# Side-chain substitutions in a minibinder against a HEAT repeat protein

The target was a HEAT repeat domain-containing protein from Pseudonocardiaceae, possibly a single domain of it: MTADPAWARLVRAEHDYLVARQEILDADPVATLRAVFASGRDQRTALRLLDGLAAGRPDLVVALLPEVFEAALSLEKDGMLARQLLARLTGPERDQALEPLVAGQIGDPDPERWAELRALATLLEELGRLDLLERLKDAVRDSPSEDLRDIAEDFPEMTDD

The starting design was a 63-residue minibinder: MSKKERNRAIIRRFLAALRPLREKLKELAITVNASDEDKKKLKKIYRNVVKEFFKFLAEFLSD

The two are predicted to dock like this:
Amino acid sequence: MTADPAWARLVRAEHDYLVARQEILDADPVATLRAVFASGRDQRTALRLLDGLAAGRPDLVVALLPEVFEAALSLEKDGMLARQLLARLTGPERDQALEPLVAGQIGDPDPERWAELRALATLLEELGRLDLLERLKDAVRDSPSEDLRDIAEDFPEMTDD
Amino acid sequence: MSKKERNRAIIRRFLAALRPLREKLKELAITVNASDEDKKKLKKIYRNVVKEFFKFLAEFLSD
Repeated sequence: MTADPAWARLVRAEHDYLVARQEILDADPVATLRAVFASGRDQRTALRLLDGLAAGRPDLVVALLPEVFEAALSLEKDGMLARQLLARLTGPERDQALEPLVAGQIGDPDPERWAELRALATLLEELGRLDLLERLKDAVRDSPSEDLRDIAEDFPEMTDD
Repeated sequence: MSKKERNRAIIRRFLAALRPLREKLKELAITVNASDEDKKKLKKIYRNVVKEFFKFLAEFLSD
């Protein structure tokens, strides 16, 4: 193997990352990650860690589903990463945990939260939860807010897909 | 203006530009008496365009 300094640094960083990851897993990973999400700092790191663990420890993603869901309500990069992470879950526990969270967002749609509700529509489309997407569309279809009505128009019914 | 406010303004401007496209696709479908199958294809095309652009925006706006 060549002695490329950048490659050597990458290999060392990978080692240090895996050691730190195992230390988190050996302690209380849910409590640690919950605190990270609550801090408002390092959210992308938490999402990337959970993504790397999703195949082997989907229980961790499910345990943190409220936090990942809240991150998913953004049209920016962390929101995209959070939605992708949620889409990787394949068990019924995902939908069981999601349904009350979704209901909470749809119940009284706030026009100032148009970006968050659009991110929610995007999530529901990506998860194939077209029933919940239709509920969101119904909640905003007749809103006096153009931003909210636009969500209902921008996610047309997709019965075959 | 904060970064969050700037990003939301950028997204809003993009959505305003997308509305005419959506409406013209609806008009096209009516004009050509499009089949139900063709209408679904147009909706899918539109959704794919919007999805790809939001992937780009998400990366652009993250910094």

The binder laid two helices against the target. Helix 1 faced L75, E76, W114, R118 and an acidic stretch comprising E146, D147, D150, E153 and D154. Helix 2 ran from the target loop around P156, past E125, toward K77 and M80.

All structures and binding effects described here were computed, and none was measured. Each trial was compared with the parent sequence, meaning the best design up to that point.

## Trial 1: L15->F/R22->E

In binder helix 1, L15 rested against the target's R118, while R22 formed salt bridges with D150 and D154 and lay against E153. L15->F/R22->E pushed predicted binding sharply downward.

The variant could not be placed on the target with confidence, so its contacts were unknown. A glutamate facing acidic residues would plausibly be repelled, although the bulkier phenylalanine may also have contributed.

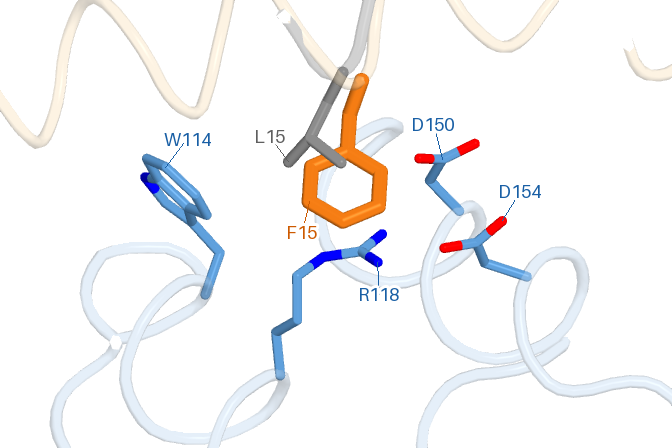
L15->F, with the variant laid onto the earlier pose, shows the old side chain in gray, the new one in orange, and target W114, R118, D150 and D154 in blue. The close-ups each come from a single predicted structure, whose polar contacts are dashed; the text goes by what most predictions agree on, which may be fewer bonds.

## Trial 2: R22->Y/E59->Q

R22 was exchanged again, together with E59 in helix 2, which formed a salt bridge with the target's K77. After R22->Y/E59->Q, the binder was predicted to hold the target far more loosely than the parent sequence did.

Y22 found no lasting partner, and Q59 only grazed target K77 and M80. Binder K26 also lost its salt bridge to E153. Removing charge pairs from both helices probably outweighed a new one between binder K4 and target E116.

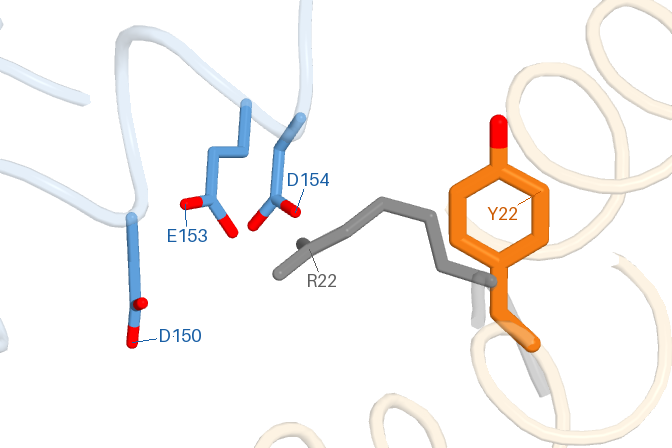
R22->Y is shown with target D150, E153 and D154.

## Trial 3: I10->V

I10, in helix 1, had no persistent contact with the target. Taken on its own, I10->V appeared binding-neutral in the prediction.

Valine made no contact either, and trimming a methyl group away from the interface presumably changed little.

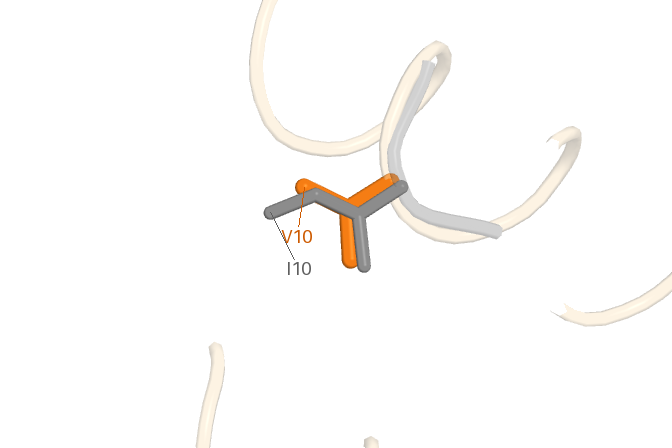
I10->V is shown with no target residue close enough to draw.

## Trial 4: N7->K/R47->D

N7, in helix 1, hydrogen-bonded to the target's E76. R47, in helix 2, formed a salt bridge with E125, hydrogen-bonded to the D154 backbone and leaned on F155 and P156. Together, N7->K/R47->D worsened predicted binding greatly.

K7 made a salt bridge with E76, but D47 lost hold of the target, and the binder's R22 and K26 lost their bridges to D150 and E153, respectively. An added negative charge near this acidic surface was a likely cause, though neither substitution was tested alone.

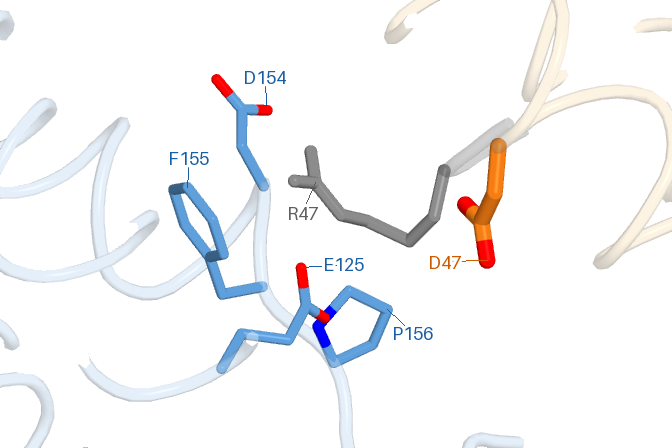
R47->D is shown with target E125, D154, F155 and P156.

## Trial 5: Y46->A/A58->L

In helix 2, Y46 hydrogen-bonded to the target's D154, and A58 sat against E76 and M80. Y46->A/A58->L, when placed in the parent sequence, shifted predicted binding unfavorably.

The binder moved into a different pose. A46 had no steady contact, L58 now met target R83, A119 and T122, and binder N7 let go of E76. Leucine may have been too large for the space alanine occupied, but the missing tyrosine could also have mattered.

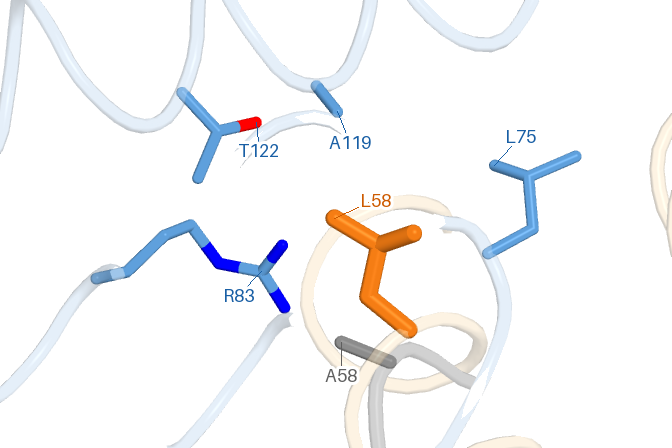
A58->L, with the old binder laid onto the new pose, is shown with target L75, R83, A119 and T122.

## Trial 6: R47->N

This time R47, with its links to target E125 and D154 through P156, was the only residue changed. The R47->N variant was set against the parent sequence, and its predicted binding was about the same.

N47 merely brushed target E153 through P156. Elsewhere, binder R19 gained a salt bridge to D147 and F54 settled against R118, perhaps in compensation. Despite its many contacts, the arginine seemed dispensable. That suggested trial 4 had suffered from the incoming aspartate or from K7, more than from arginine's absence.

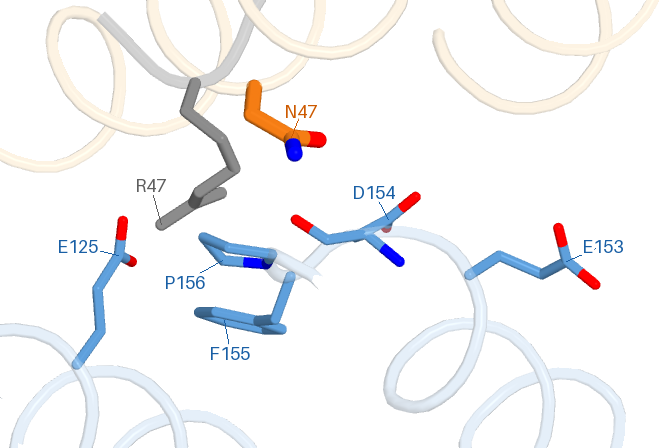
R47->N is shown with target E125, E153, D154, F155 and P156.

## Trial 7: S62->G

S62, in the binder's C-terminal tail, touched the target's K77. Basically, S62->G left predicted binding where it was.

The backbone of G62 hydrogen-bonded to the target's R44. One peripheral contact apparently replaced another of similar value.

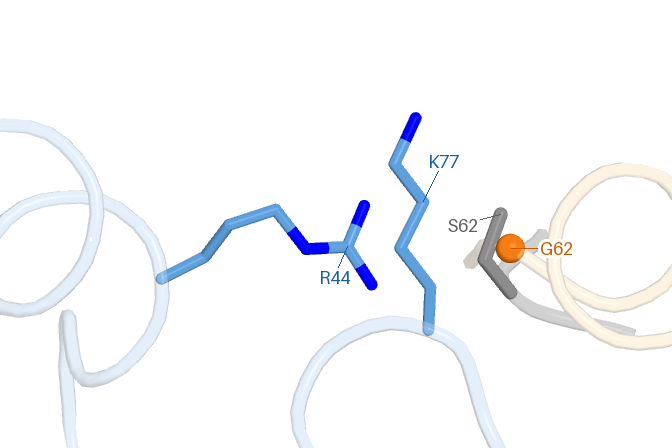
S62->G is shown with target R44 and K77.

## Trial 8: E23->I/R47->A

E23, in helix 1, lay close to the target's likewise negative E153, and R47 still reached E125 and D154 through P156. After E23->I/R47->A, the binder was predicted to hold the target more tightly than the parent sequence did. This variant became the new parent sequence.

I23 made no stable contact, and A47 touched only P156. Salt bridges appeared from binder R19 to D147 and from binder K44 to D160, and F54 met R118, while Y46 lost D154. Relief of the repulsion at position 23 was a reasonable explanation, since removing R47 had been neutral in trial 6. Alanine also favors helices, however, and the two effects were not separated.

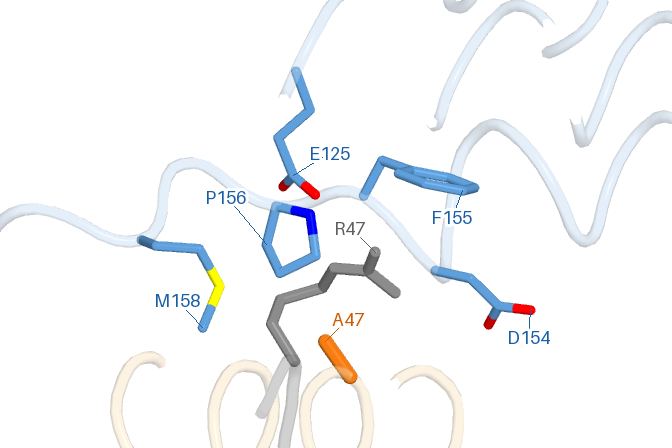
R47->A is shown with target E125, D154, F155, P156 and M158.

## Trial 9: R12->K/K44->Y

R12, in helix 1, lay against the target's W114 and paired with D147. K44, in helix 2, touched M158, hydrogen-bonded to its backbone and paired with D160. Taken as a pair, R12->K/K44->Y appeared to disfavor binding in the model.

K12 kept the arginine's partners, whereas Y44 kept only the packing with M158. The lost polar contacts at position 44 were the visible suspects, though lysine might also have been a poorer match for the tryptophan ring.

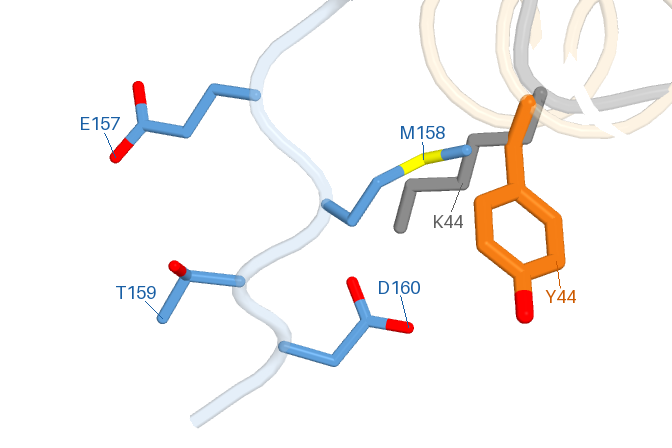
K44->Y is shown with target E157, M158, T159 and D160.

## Trial 10: F54->L

F54, in helix 2, rested against the target's L75 and R118. Its replacement, F54->L, improved predicted binding and was carried forward in the parent sequence.

L54 made only slight contact with R118, while binder A58 gained contact with E76. The smaller side chain may have let the helix seat more comfortably, but the contacts alone did not explain the gain.

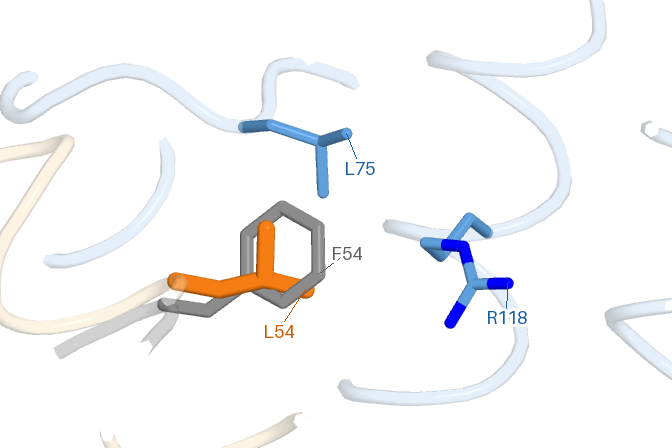
F54->L is shown with target L75 and R118.

## Trial 11: T31->E/D63->S

T31, in helix 1, had no steady target partner, and the terminal D63 only skimmed the target's R44. T31->E/D63->S, when placed in the parent sequence, left predicted binding essentially unchanged.

Neither new residue engaged the target, which probably explained why the changes in charge were tolerated.

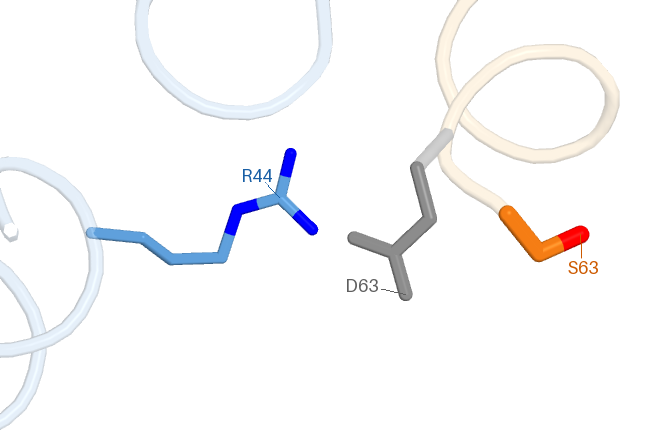
D63->S is shown with target R44.

## Trial 12: R19->M/R22->H

In helix 1, R19 formed salt bridges with target E146, D147 and D150, and R22 did so with D150 and D154. The R19->M/R22->H variant was set against the parent sequence, and its predicted binding was far inferior.

M19 only brushed D150, and H22 hardly reached E153. Methionine is uncharged and histidine mostly so at neutral pH, so the acidic stretch had likely lost its main counter-charges.

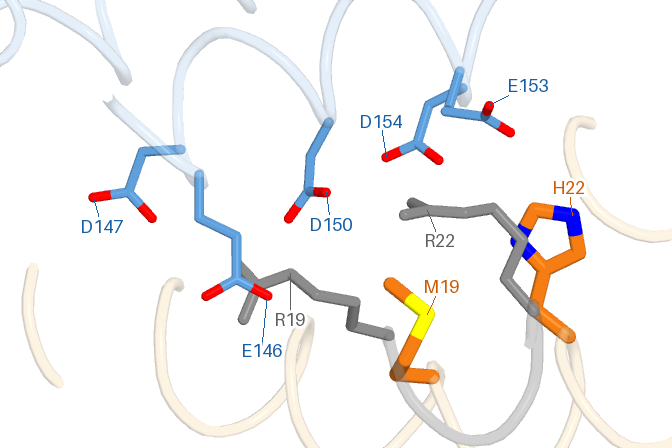
R19->M/R22->H is shown with target E146, D147, D150, E153 and D154.

## Trial 13: R22->Y/V50->Q

R22, the partner of target D150 and D154, was changed along with V50 in helix 2, which lightly touched R118 and D154. R22->Y/V50->Q drove predicted binding steeply downward.

Q50 kept the same faint contacts, while Y22 again found no partner. Binder R19 left E146 and picked up D154. A similar loss with a different companion in trial 2 pointed toward R22->Y as the cause, though burying a polar glutamine could have added to it.

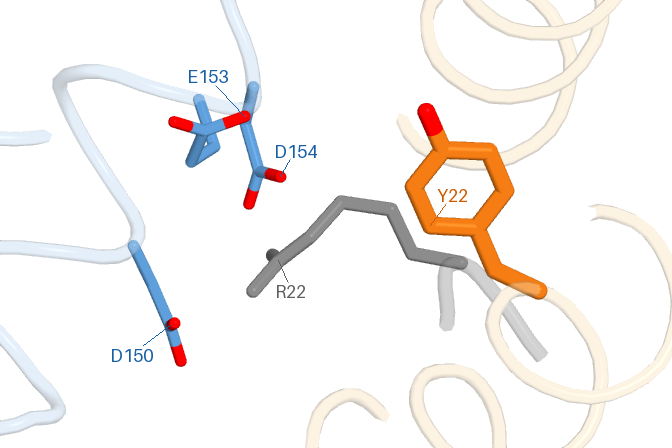
R22->Y is shown with target D150, E153 and D154.

## Trial 14: D63->S

D63, with its glancing contact to the target's R44, was now changed alone. After D63->S, the binder was predicted to hold the target about as tightly as the parent sequence did.

S63 stayed clear of the target. In agreement with trial 11, the terminal side chain seemed to contribute little.

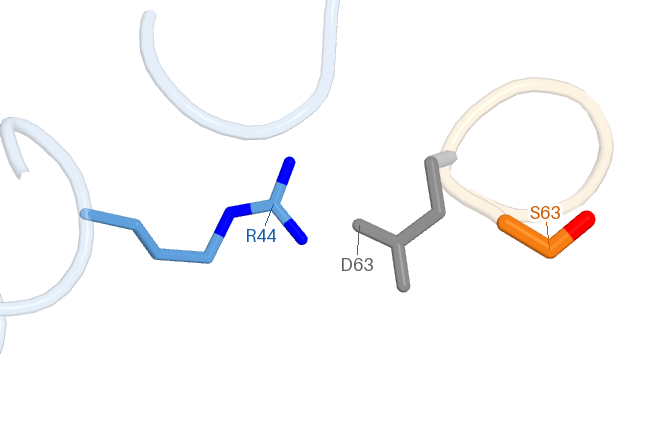
D63->S is shown with target R44.

## Trial 15: L15->W/R22->K

In this parent sequence, L15 nestled against target W114 and R118, and R22 still bridged D150 and D154. Taken together, L15->W/R22->K appeared to disfavor binding strongly in the prediction.

The pose shifted. W15 met target R118, D154 and F155, while K22 hydrogen-bonded to the E153 backbone and touched P156, without the arginine's salt bridges. Binder R19 lost E146. Keeping a positive charge was not enough here: tryptophan may have displaced the helix, or lysine may have been unable to span the aspartates as arginine's broad guanidinium group did.

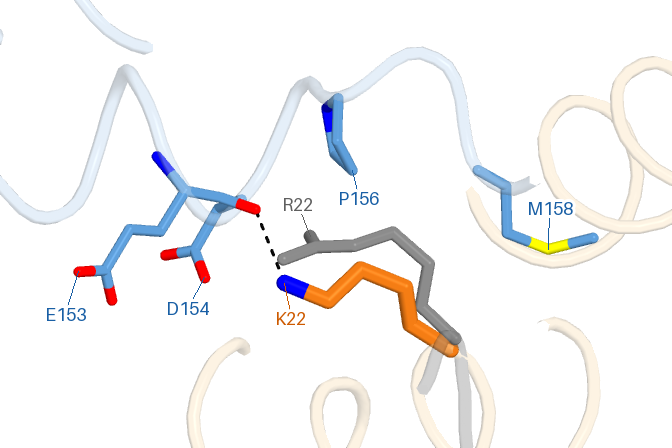
R22->K, with the old binder laid onto the new pose, is shown with target E153, D154, P156 and M158.

## Trial 16: R6->F

R6, early in helix 1, made no lasting contact with the target. R6->F left predicted binding about the same.

F6 also stayed out of the interface, so its aromatic ring presumably had nothing on the target to engage.

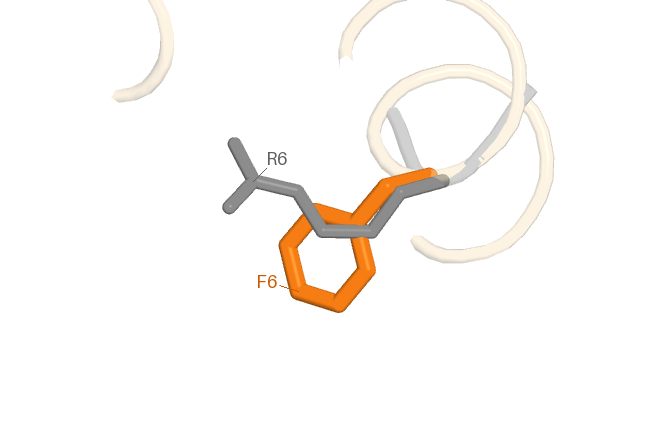
R6->F is shown with no target residue close enough to draw.

## The resulting design

The best design came from trial 10 and carried E23->I/R47->A/F54->L: MSKKERNRAIIRRFLAALRPLRIKLKELAITVNASDEDKKKLKKIYANVVKEFLKFLAEFLSD

Its predicted binding was far better than that of the starting design, and its interface was modelled with confidence.

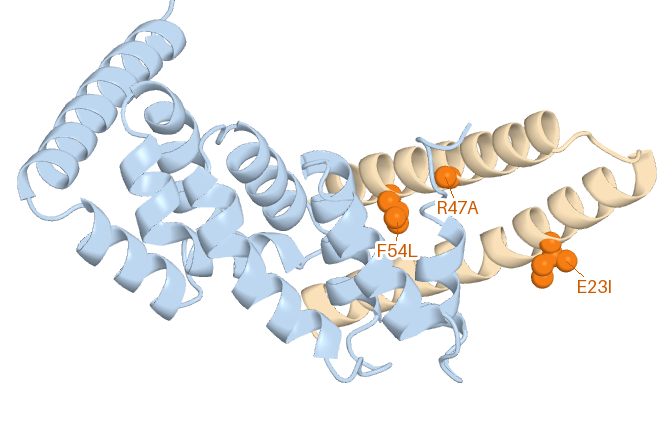
The final complex is shown with the target in pale blue, the binder in pale orange and the substituted side chains as orange spheres.

## What this target wants from a binder

The predictions favored positive charge along helix 1 facing the target's acidic stretch, above all arginine at binder positions 19 and 22. Every variant lacking R22 fared far worse, although each carried a second substitution. Binder R12 and K26 extended this pairing to D147 and E153. Beside them, binder I11 and L15 covered target L75, W114 and R118, while N7 met E76 and R8 met E116. Positions 7, 8, 11 and 26 were never tested alone, so their roles rested mainly on the modelled contacts.

On helix 2, the favored design had modest side chains: alanine at 47, leucine at 54 and alanine at 58. It retained K44 beside target M158, and K51 and E59 opposite E125 and K77. Positions 6, 10, 31, 62 and 63 tolerated the changes tried, without predicted gain.

The predictions argued against acidic residues at binder positions 22, 23 and 47, near the target's own negative charges, and against bulky replacements at 15 and 58, which came with a shifted or uncertain pose. These cautions were all inferred from paired substitutions.